# Fitting a minibinder to an acyl carrier protein

The target was an acyl carrier protein from Pseudomonas, with the sequence: MDKADISSRIKEIIANKVGVPEGDVSEKSRFIDDLGADSLDLVELMMAVEDEFETVITDDEAESIKTVGQAIDLIFTKAR

The starting design was an 81-residue minibinder: PPPAGNHTPAERAEADHLFFRLLWRAPKLLQEIKRAGGGASDETVREFAESVRQLRSIVERFGDNEALRRTFRKLRERIAQ

This is the structural model for those sequences.
Amino acid sequence: MDKADISSRIKEIIANKVGVPEGDVSEKSRFIDDLGADSLDLVELMMAVEDEFETVITDDEAESIKTVGQAIDLIFTKAR
Amino acid sequence: PPPAGNHTPAERAEADHLFFRLLWRAPKLLQEIKRAGGGASDETVREFAESVRQLRSIVERFGDNEALRRTFRKLRERIAQ
Repeated sequence: MDKADISSRIKEIIANKVGVPEGDVSEKSRFIDDLGADSLDLVELMMAVEDEFETVITDDEAESIKTVGQAIDLIFTKAR
Repeated sequence: PPPAGNHTPAERAEADHLFFRLLWRAPKLLQEIKRAGGGASDETVREFAESVRQLRSIVERFGDNEALRRTFRKLRERIAQ
């Protein structure tokens, strides 16, 4: 699974959850500051990401994620 | 009554961290309960209730933190459907 595929799938999940067009989601987008998510939205997004990629994200990892790119990088690391 | 306004920055940071840990756990437990359609174990239901109780306690202790209150209210809305 390559990073571009991971990026596309994660951006789709985010766009659906926060209600923005997928094209408005970039790797530099900050979940809270840019996309209007609160901590509960972030938790629910990460749960959806866990389900999509059949992986486990720890609470420490989830707490460290501030941007879309960080979420993509985390999943790419776990897929290796 | 919340002891708002007399917390140190370190105490507030610890509360934010604990709140996030509970917030990571509680929605997962809620999802499990909803997927089980009444068949969730007593342990799962008890852990969920305890998580919600602890989240409320933090919100009450740090009553001047509007972000915690807003987030907890949103979780309660999720619980109610």

The site was largely helical. The target's Leu40, Val43, Met46, Met47 and Ala62 formed a nonpolar patch, bordered by the acidic Asp38, Asp41, Glu44, Glu50, Asp51, Asp59 and Glu63. The binder laid its first helix across this patch, with Phe20, Leu23 and Trp24 facing inward, while its third helix met the edge around the target's Leu40.

All structures and changes in binding described here were computed, not measured. Each design was made from the running best and replaced it only if predicted to bind better.

## 1. K74F

Compared with the running best, still the starting design, K74F was predicted to produce looser binding. Lys74, on the binder's third helix, had touched the target's Leu40 and formed salt bridges with Asp38 and Asp41. Phenylalanine kept Leu40 and reached Val43, Glu44 and Met47, but the binder shifted, gaining some contacts along its first helix and losing others. The new nonpolar contact apparently did not repay the lost charge pairing.

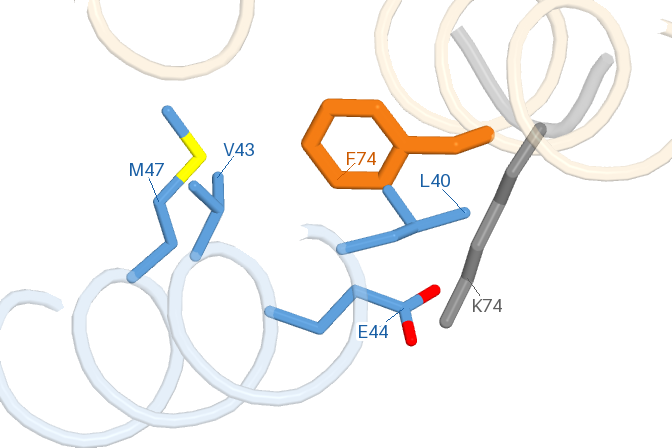
K74F beside the target's Leu40, Val43, Glu44 and Met47, with the old binder laid onto the new pose (old side chain gray, new one orange, target residues blue). The close-ups each come from a single predicted structure, whose polar contacts are dashed; a bond that most other predictions lack is treated as absent in the text.

## 2. F20Y and W24M

The variant carrying F20Y and W24M was predicted to be strongly affinity-lowering. The binder's Phe20 had rested against the target's Val43, Ala62 and Glu63, and Trp24 had spanned the surface from Val43 and Met46 to the Ile57–Thr58 loop and Ala62. The variant could not be placed reliably on the target. Tyrosine adds a hydroxyl that is costly to bury, and methionine lacks tryptophan's broad face, so either edit could have been responsible.

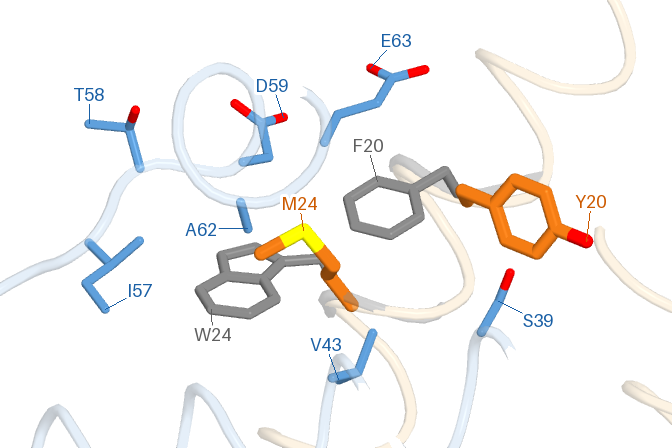
W24M and F20Y laid onto the earlier design's pose, with the target's Ser39, Val43, Ile57, Thr58, Asp59, Ala62 and Glu63.

## 3. F20Y and K74L

With F20Y and K74L in the binder, predicted binding went down sharply. Again no dependable complex emerged. Leucine could not form the salt bridges that Lys74 had made with the target's Asp38 and Asp41, and tyrosine brought a polar tip to the ring beside Val43 and Ala62. Suspicion of Tyr20 grew, although it had not been tested alone.

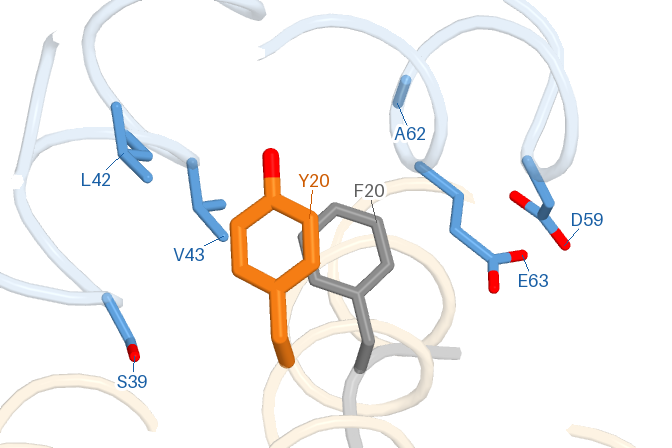
F20Y with the target's Ser39, Leu42, Val43, Asp59, Ala62 and Glu63.

## 4. K74N

Relative to the running best, K74N seemed in the model to disfavor complex formation. The binder's Asn74 made a hydrogen bond to the target's Asp38, but both salt bridges and the Leu40 contact were gone. Farther away, the first helix lost contacts with the target's Met47 and Asp51. Since neither an aromatic ring nor a neutral amide had matched lysine, positive charge probably mattered at this acidic corner.

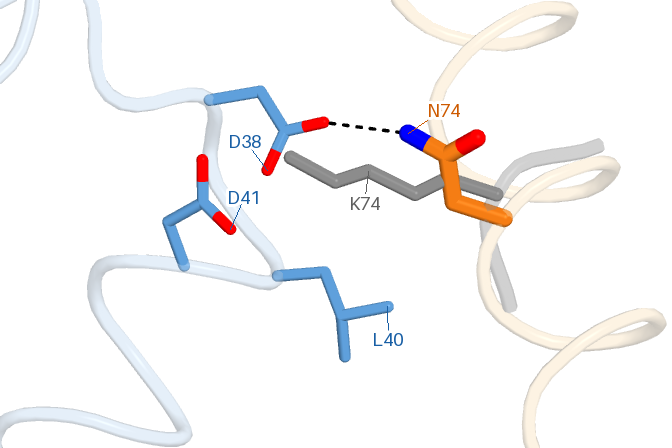
K74N with the target's Asp38, Leu40 and Asp41.

## 5. R21N

The expectation for R21N was that it would weaken binding. Arg21, on the binder's first helix, had lain against the target's Asp59. The shorter asparagine only grazed Asp59 and Glu63, suggesting that it lacked the reach, and perhaps the charge, to engage this rim.

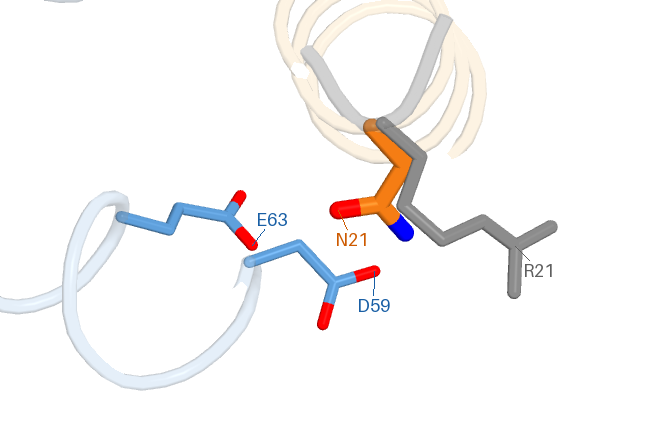
R21N with the target's Asp59 and Glu63.

## 6. R21E

The R21E substitution reduced predicted affinity for the target. Where arginine had offered a complementary charge, the binder's Glu21 put a carboxylate close to that of the target's Asp59, and repulsion was the likely cost. The distant salt bridge from the binder's Arg35 to the target's Asp51 also disappeared.

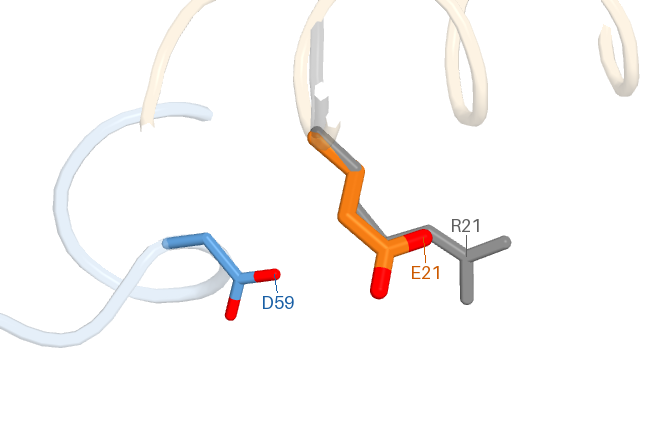
R21E with the target's Asp59.

## 7. L23I and R78N

Against the running best, L23I with R78N produced much looser binding in the prediction. The binder's Leu23 had fitted against the target's Ser39, Leu40 and Val43, while Arg78, on the third helix, had formed a salt bridge with Glu44. The variant had no trustworthy placement. Isoleucine branches closer to the backbone than leucine and may have fitted poorly, and asparagine gave up the charge, but the two effects could not be separated.

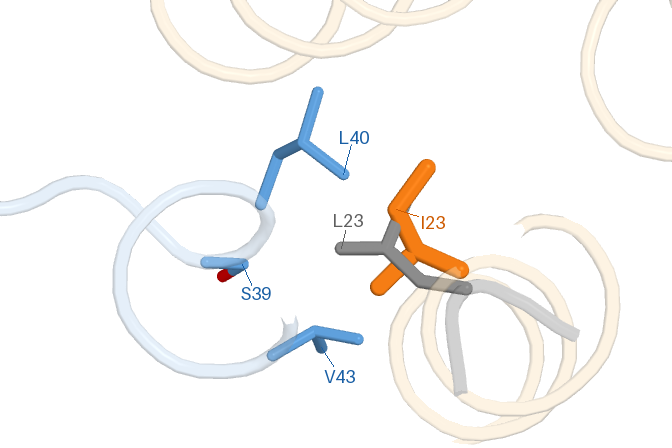
L23I with the target's Ser39, Leu40 and Val43.

## 8. R78A

Variant R78A was computed to be affinity-lowering. The binder's Arg78 had been in a mixed setting, paired with the target's Glu44 but close to the positive Lys17. Alanine removed both interactions and made no lasting contact of its own, and the binder's Pro27 lost touch with the target's Met47. The salt bridge was apparently worth more than relief from the nearby like charge.

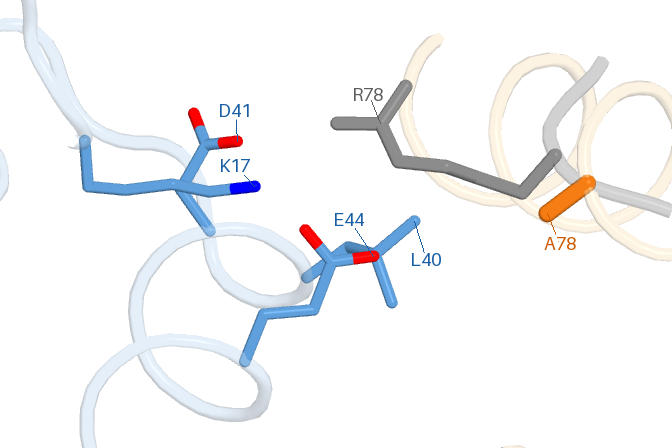
R78A with the target's Lys17, Leu40, Asp41 and Glu44.

## 9. Q31R

When Q31R was made in the binder, predicted binding went up. Gln31, on the first helix, had leaned on the target's Met47. Arginine kept that contact and added a salt bridge to Asp51, while the binder's His17 lost some contact with the target's Glu63. Arginine plausibly suited this boundary because its hydrocarbon stem could cover methionine while its charged tip reached the acidic rim. This design became the running best.

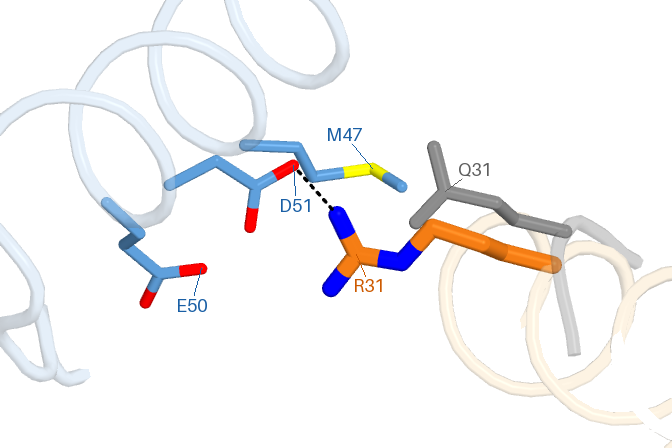
Q31R with the target's Met47, Glu50 and Asp51.

## 10. R21I

Relative to the new running best, R21I appeared to disfavor the modelled complex. In this background the binder's Arg21 formed a salt bridge with the target's Asp59. Isoleucine still touched Asp59 but could not pair with its charge, which probably explained the setback, even though the binder's His17 regained its fit against the target's Glu63.

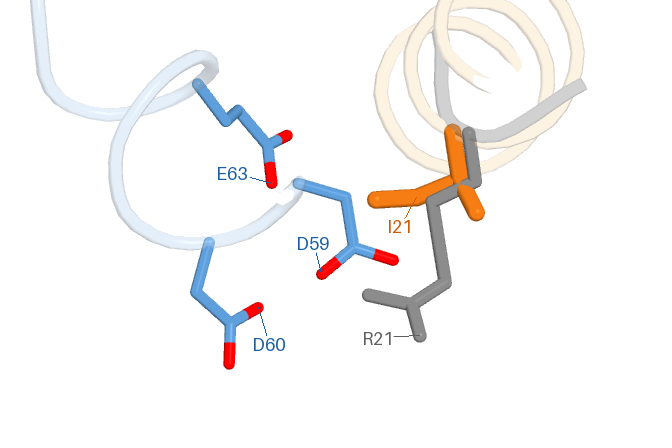
R21I with the target's Asp59, Asp60 and Glu63.

## 11. R78H

R78H was expected to weaken binding. The binder's His78 touched the target's Leu40 and avoided the like-charge encounter with Lys17, but the salt bridge to Glu44 became a hydrogen bond. Histidine is shorter than arginine and mostly uncharged at neutral pH. As with alanine, the result suggested that Glu44 was best met by a full positive charge.

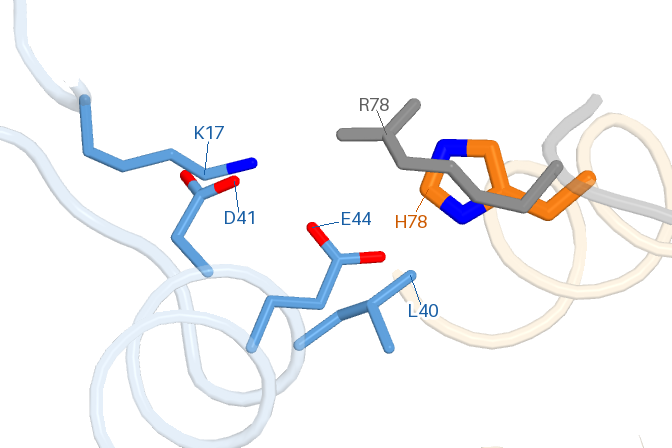
R78H with the target's Lys17, Leu40, Asp41 and Glu44.

## 12. K28V

The K28V substitution greatly reduced predicted affinity. Lys28, on the binder's first helix, had lain along the target's Met47 and formed a salt bridge with Glu50. With valine, the model found no convincing arrangement of the two proteins. Valine is short, uncharged and branched at its first side-chain carbon, a shape that helices disfavor, and any of these features could have contributed.

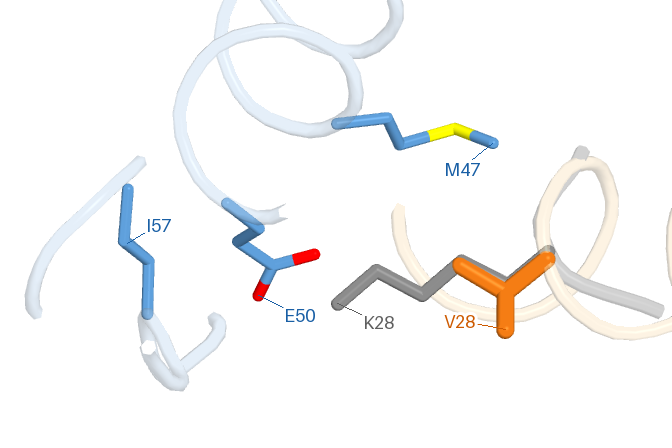
K28V with the target's Met47, Glu50 and Ile57.

## 13. K28I

K28I, compared with the running best, produced far looser predicted binding. The placement of the binder was again uncertain. Isoleucine offered more nonpolar surface than valine for the target's Met47, but had the same branching and no charge for Glu50. Both results pointed toward a need for lysine's flexible reach and charged tip.

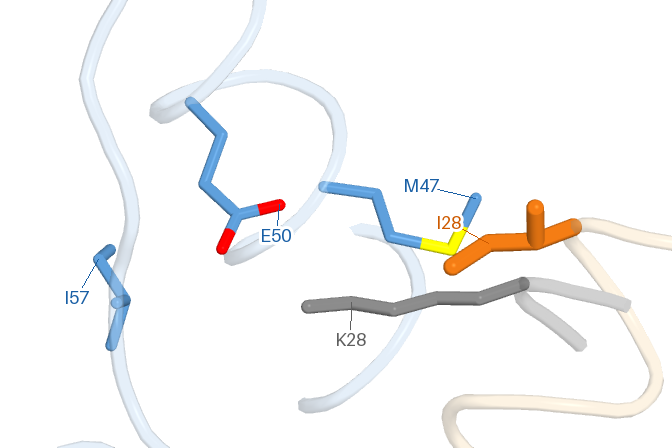
K28I with the target's Met47, Glu50 and Ile57.

## 14. R31K and L75I

The variant combining R31K and L75I was modelled as strongly affinity-lowering. The binder's Lys31 only brushed the target's Met47 and Asp51, which arginine had engaged well, and Ile75 on the third helix scarcely reached Leu40, where leucine had rested. A new contact between the binder's Trp24 and the target's Glu50 did not compensate. Neither edit could be blamed alone, but preserving charge and hydrophobicity had not preserved the fit.

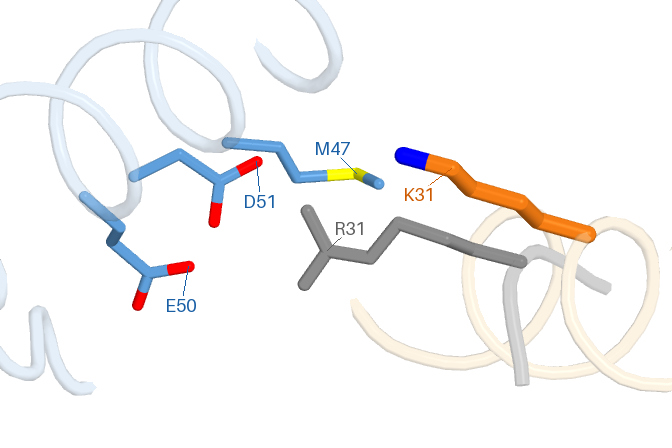
R31K with the target's Met47, Glu50 and Asp51.

## 15. F20Y and L23Q

With F20Y and L23Q, predicted binding fell steeply. No reliable bound structure was obtained. Both edits put polar groups on binder side chains that had flanked the target's Val43, where shedding water may have cost more than any hydrogen bond returned. Every design containing Tyr20 had fared badly, but each had carried a second edit.

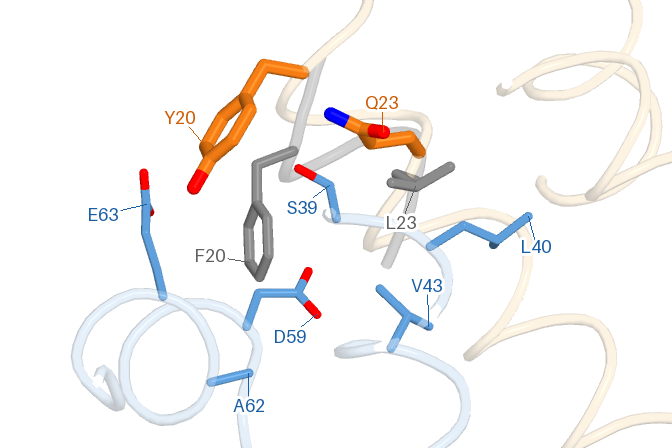
F20Y and L23Q with the target's Ser39, Leu40, Val43, Asp59, Ala62 and Glu63.

## 16. L23N

Relative to the running best, L23N seemed to disfavor the computed complex strongly. The binder's Asn23 formed a hydrogen bond to the backbone of the target's Ser39, but lost leucine's snug contact with Ser39, Leu40 and Val43. This single edit showed that position 23 mattered in its own right, most likely as nonpolar cover that a hydrogen bond could not replace.

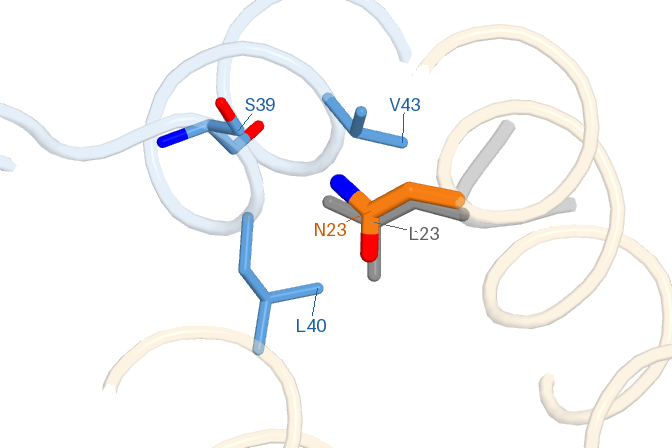
L23N with the target's Ser39, Leu40 and Val43.

## 17. P27S

The prediction for P27S was that it would strengthen binding. Pro27, within the binder's first helix, had touched the target's Val43, whereas serine lay against Met47. The binder's neighboring residues also gained: Trp24 reached Met47, Arg31 added a salt bridge to Glu50, and His17 settled against Glu63. Proline cannot donate a backbone hydrogen bond and tends to bend a helix, so its removal may have let the whole helix sit better. This design became the running best.

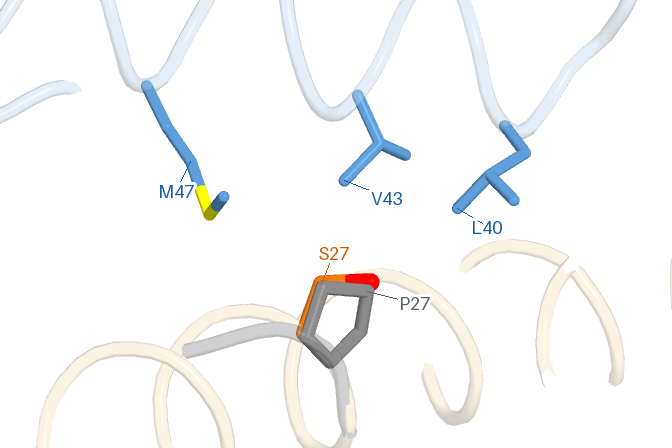
P27S with the target's Leu40, Val43 and Met47.

## 18. R21I and T71V

Together, the R21I and T71V substitutions enhanced predicted affinity. The binder's Ile21 touched the target's Glu63 as well as Asp59. On the third helix, Thr71 had contacted the target's Leu40, whereas Val71 met Asp38. The binder's Phe20 reached the target's Met46, Trp24 gained a hydrogen bond to Asp59, and Arg25 moved against Asp59, while the Trp24–Thr58 and Leu75–Leu40 contacts were lost.

R21I alone had lowered predicted binding in design 10, but that was before P27S, and T71V was never tried alone. The gain therefore belonged to the pair in this background, and both edits were kept.

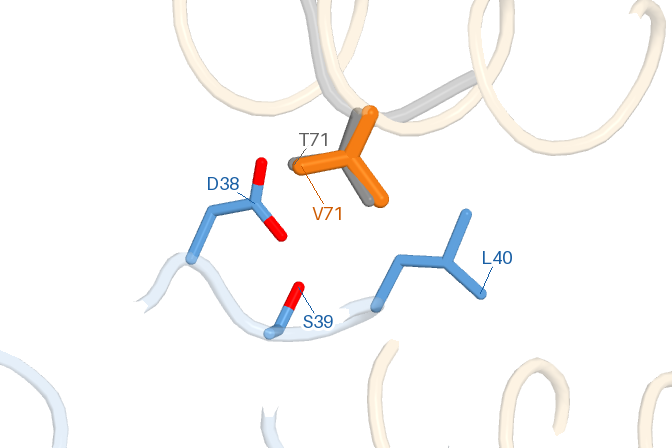
T71V with the target's Asp38, Ser39 and Leu40.

## The resulting complex

The best design overall carried Q31R, P27S, R21I and T71V. It had a confidently modelled interface and was predicted to bind far better than the starting design.

Its sequence was: PPPAGNHTPAERAEADHLFFILLWRASKLLREIKRAGGGASDETVREFAESVRQLRSIVERFGDNEALRRVFRKLRERIAQ

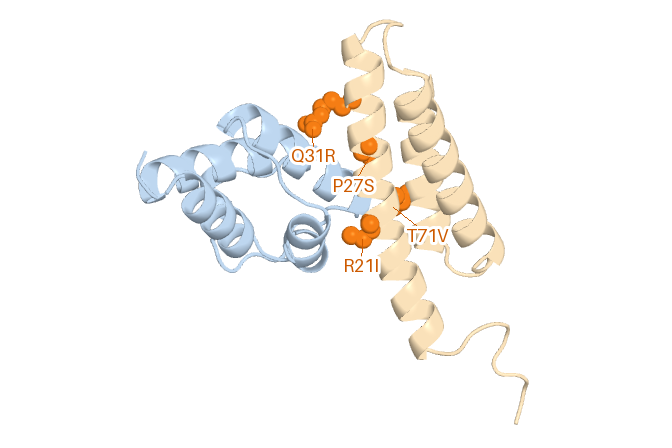
The whole final complex, with the target pale blue, the binder pale orange and the side chains that differ from the start shown as orange spheres.

## What this target wants from a binder

The predictions favored a nonpolar center on the binder's first helix, with Phe20, Leu23 and Trp24 covering the target's surface around Val43. The evidence was most direct for Leu23, since the aromatic residues were only changed alongside other edits. Serine was preferred to proline at position 27.

Around that center, they favored long, positive side chains on the binder: Lys74 for the target's Asp38 and Asp41, Arg78 for Glu44, and Arg31 for Met47, Glu50 and Asp51. Lys28 was also worth keeping beside Met47, although in the final model its tip met the backbone of the target's Ile57 instead of Glu50. Position 21 depended on context. Arginine beat each single replacement, yet isoleucine served alongside Ser27 and Val71, with the binder's Arg25 supplying a salt bridge to the target's Asp59.

The predictions argued against polar groups in the nonpolar center, an acid facing the target's Asp59, valine or isoleucine at binder position 28, and neutral replacements for Lys74 or Arg78.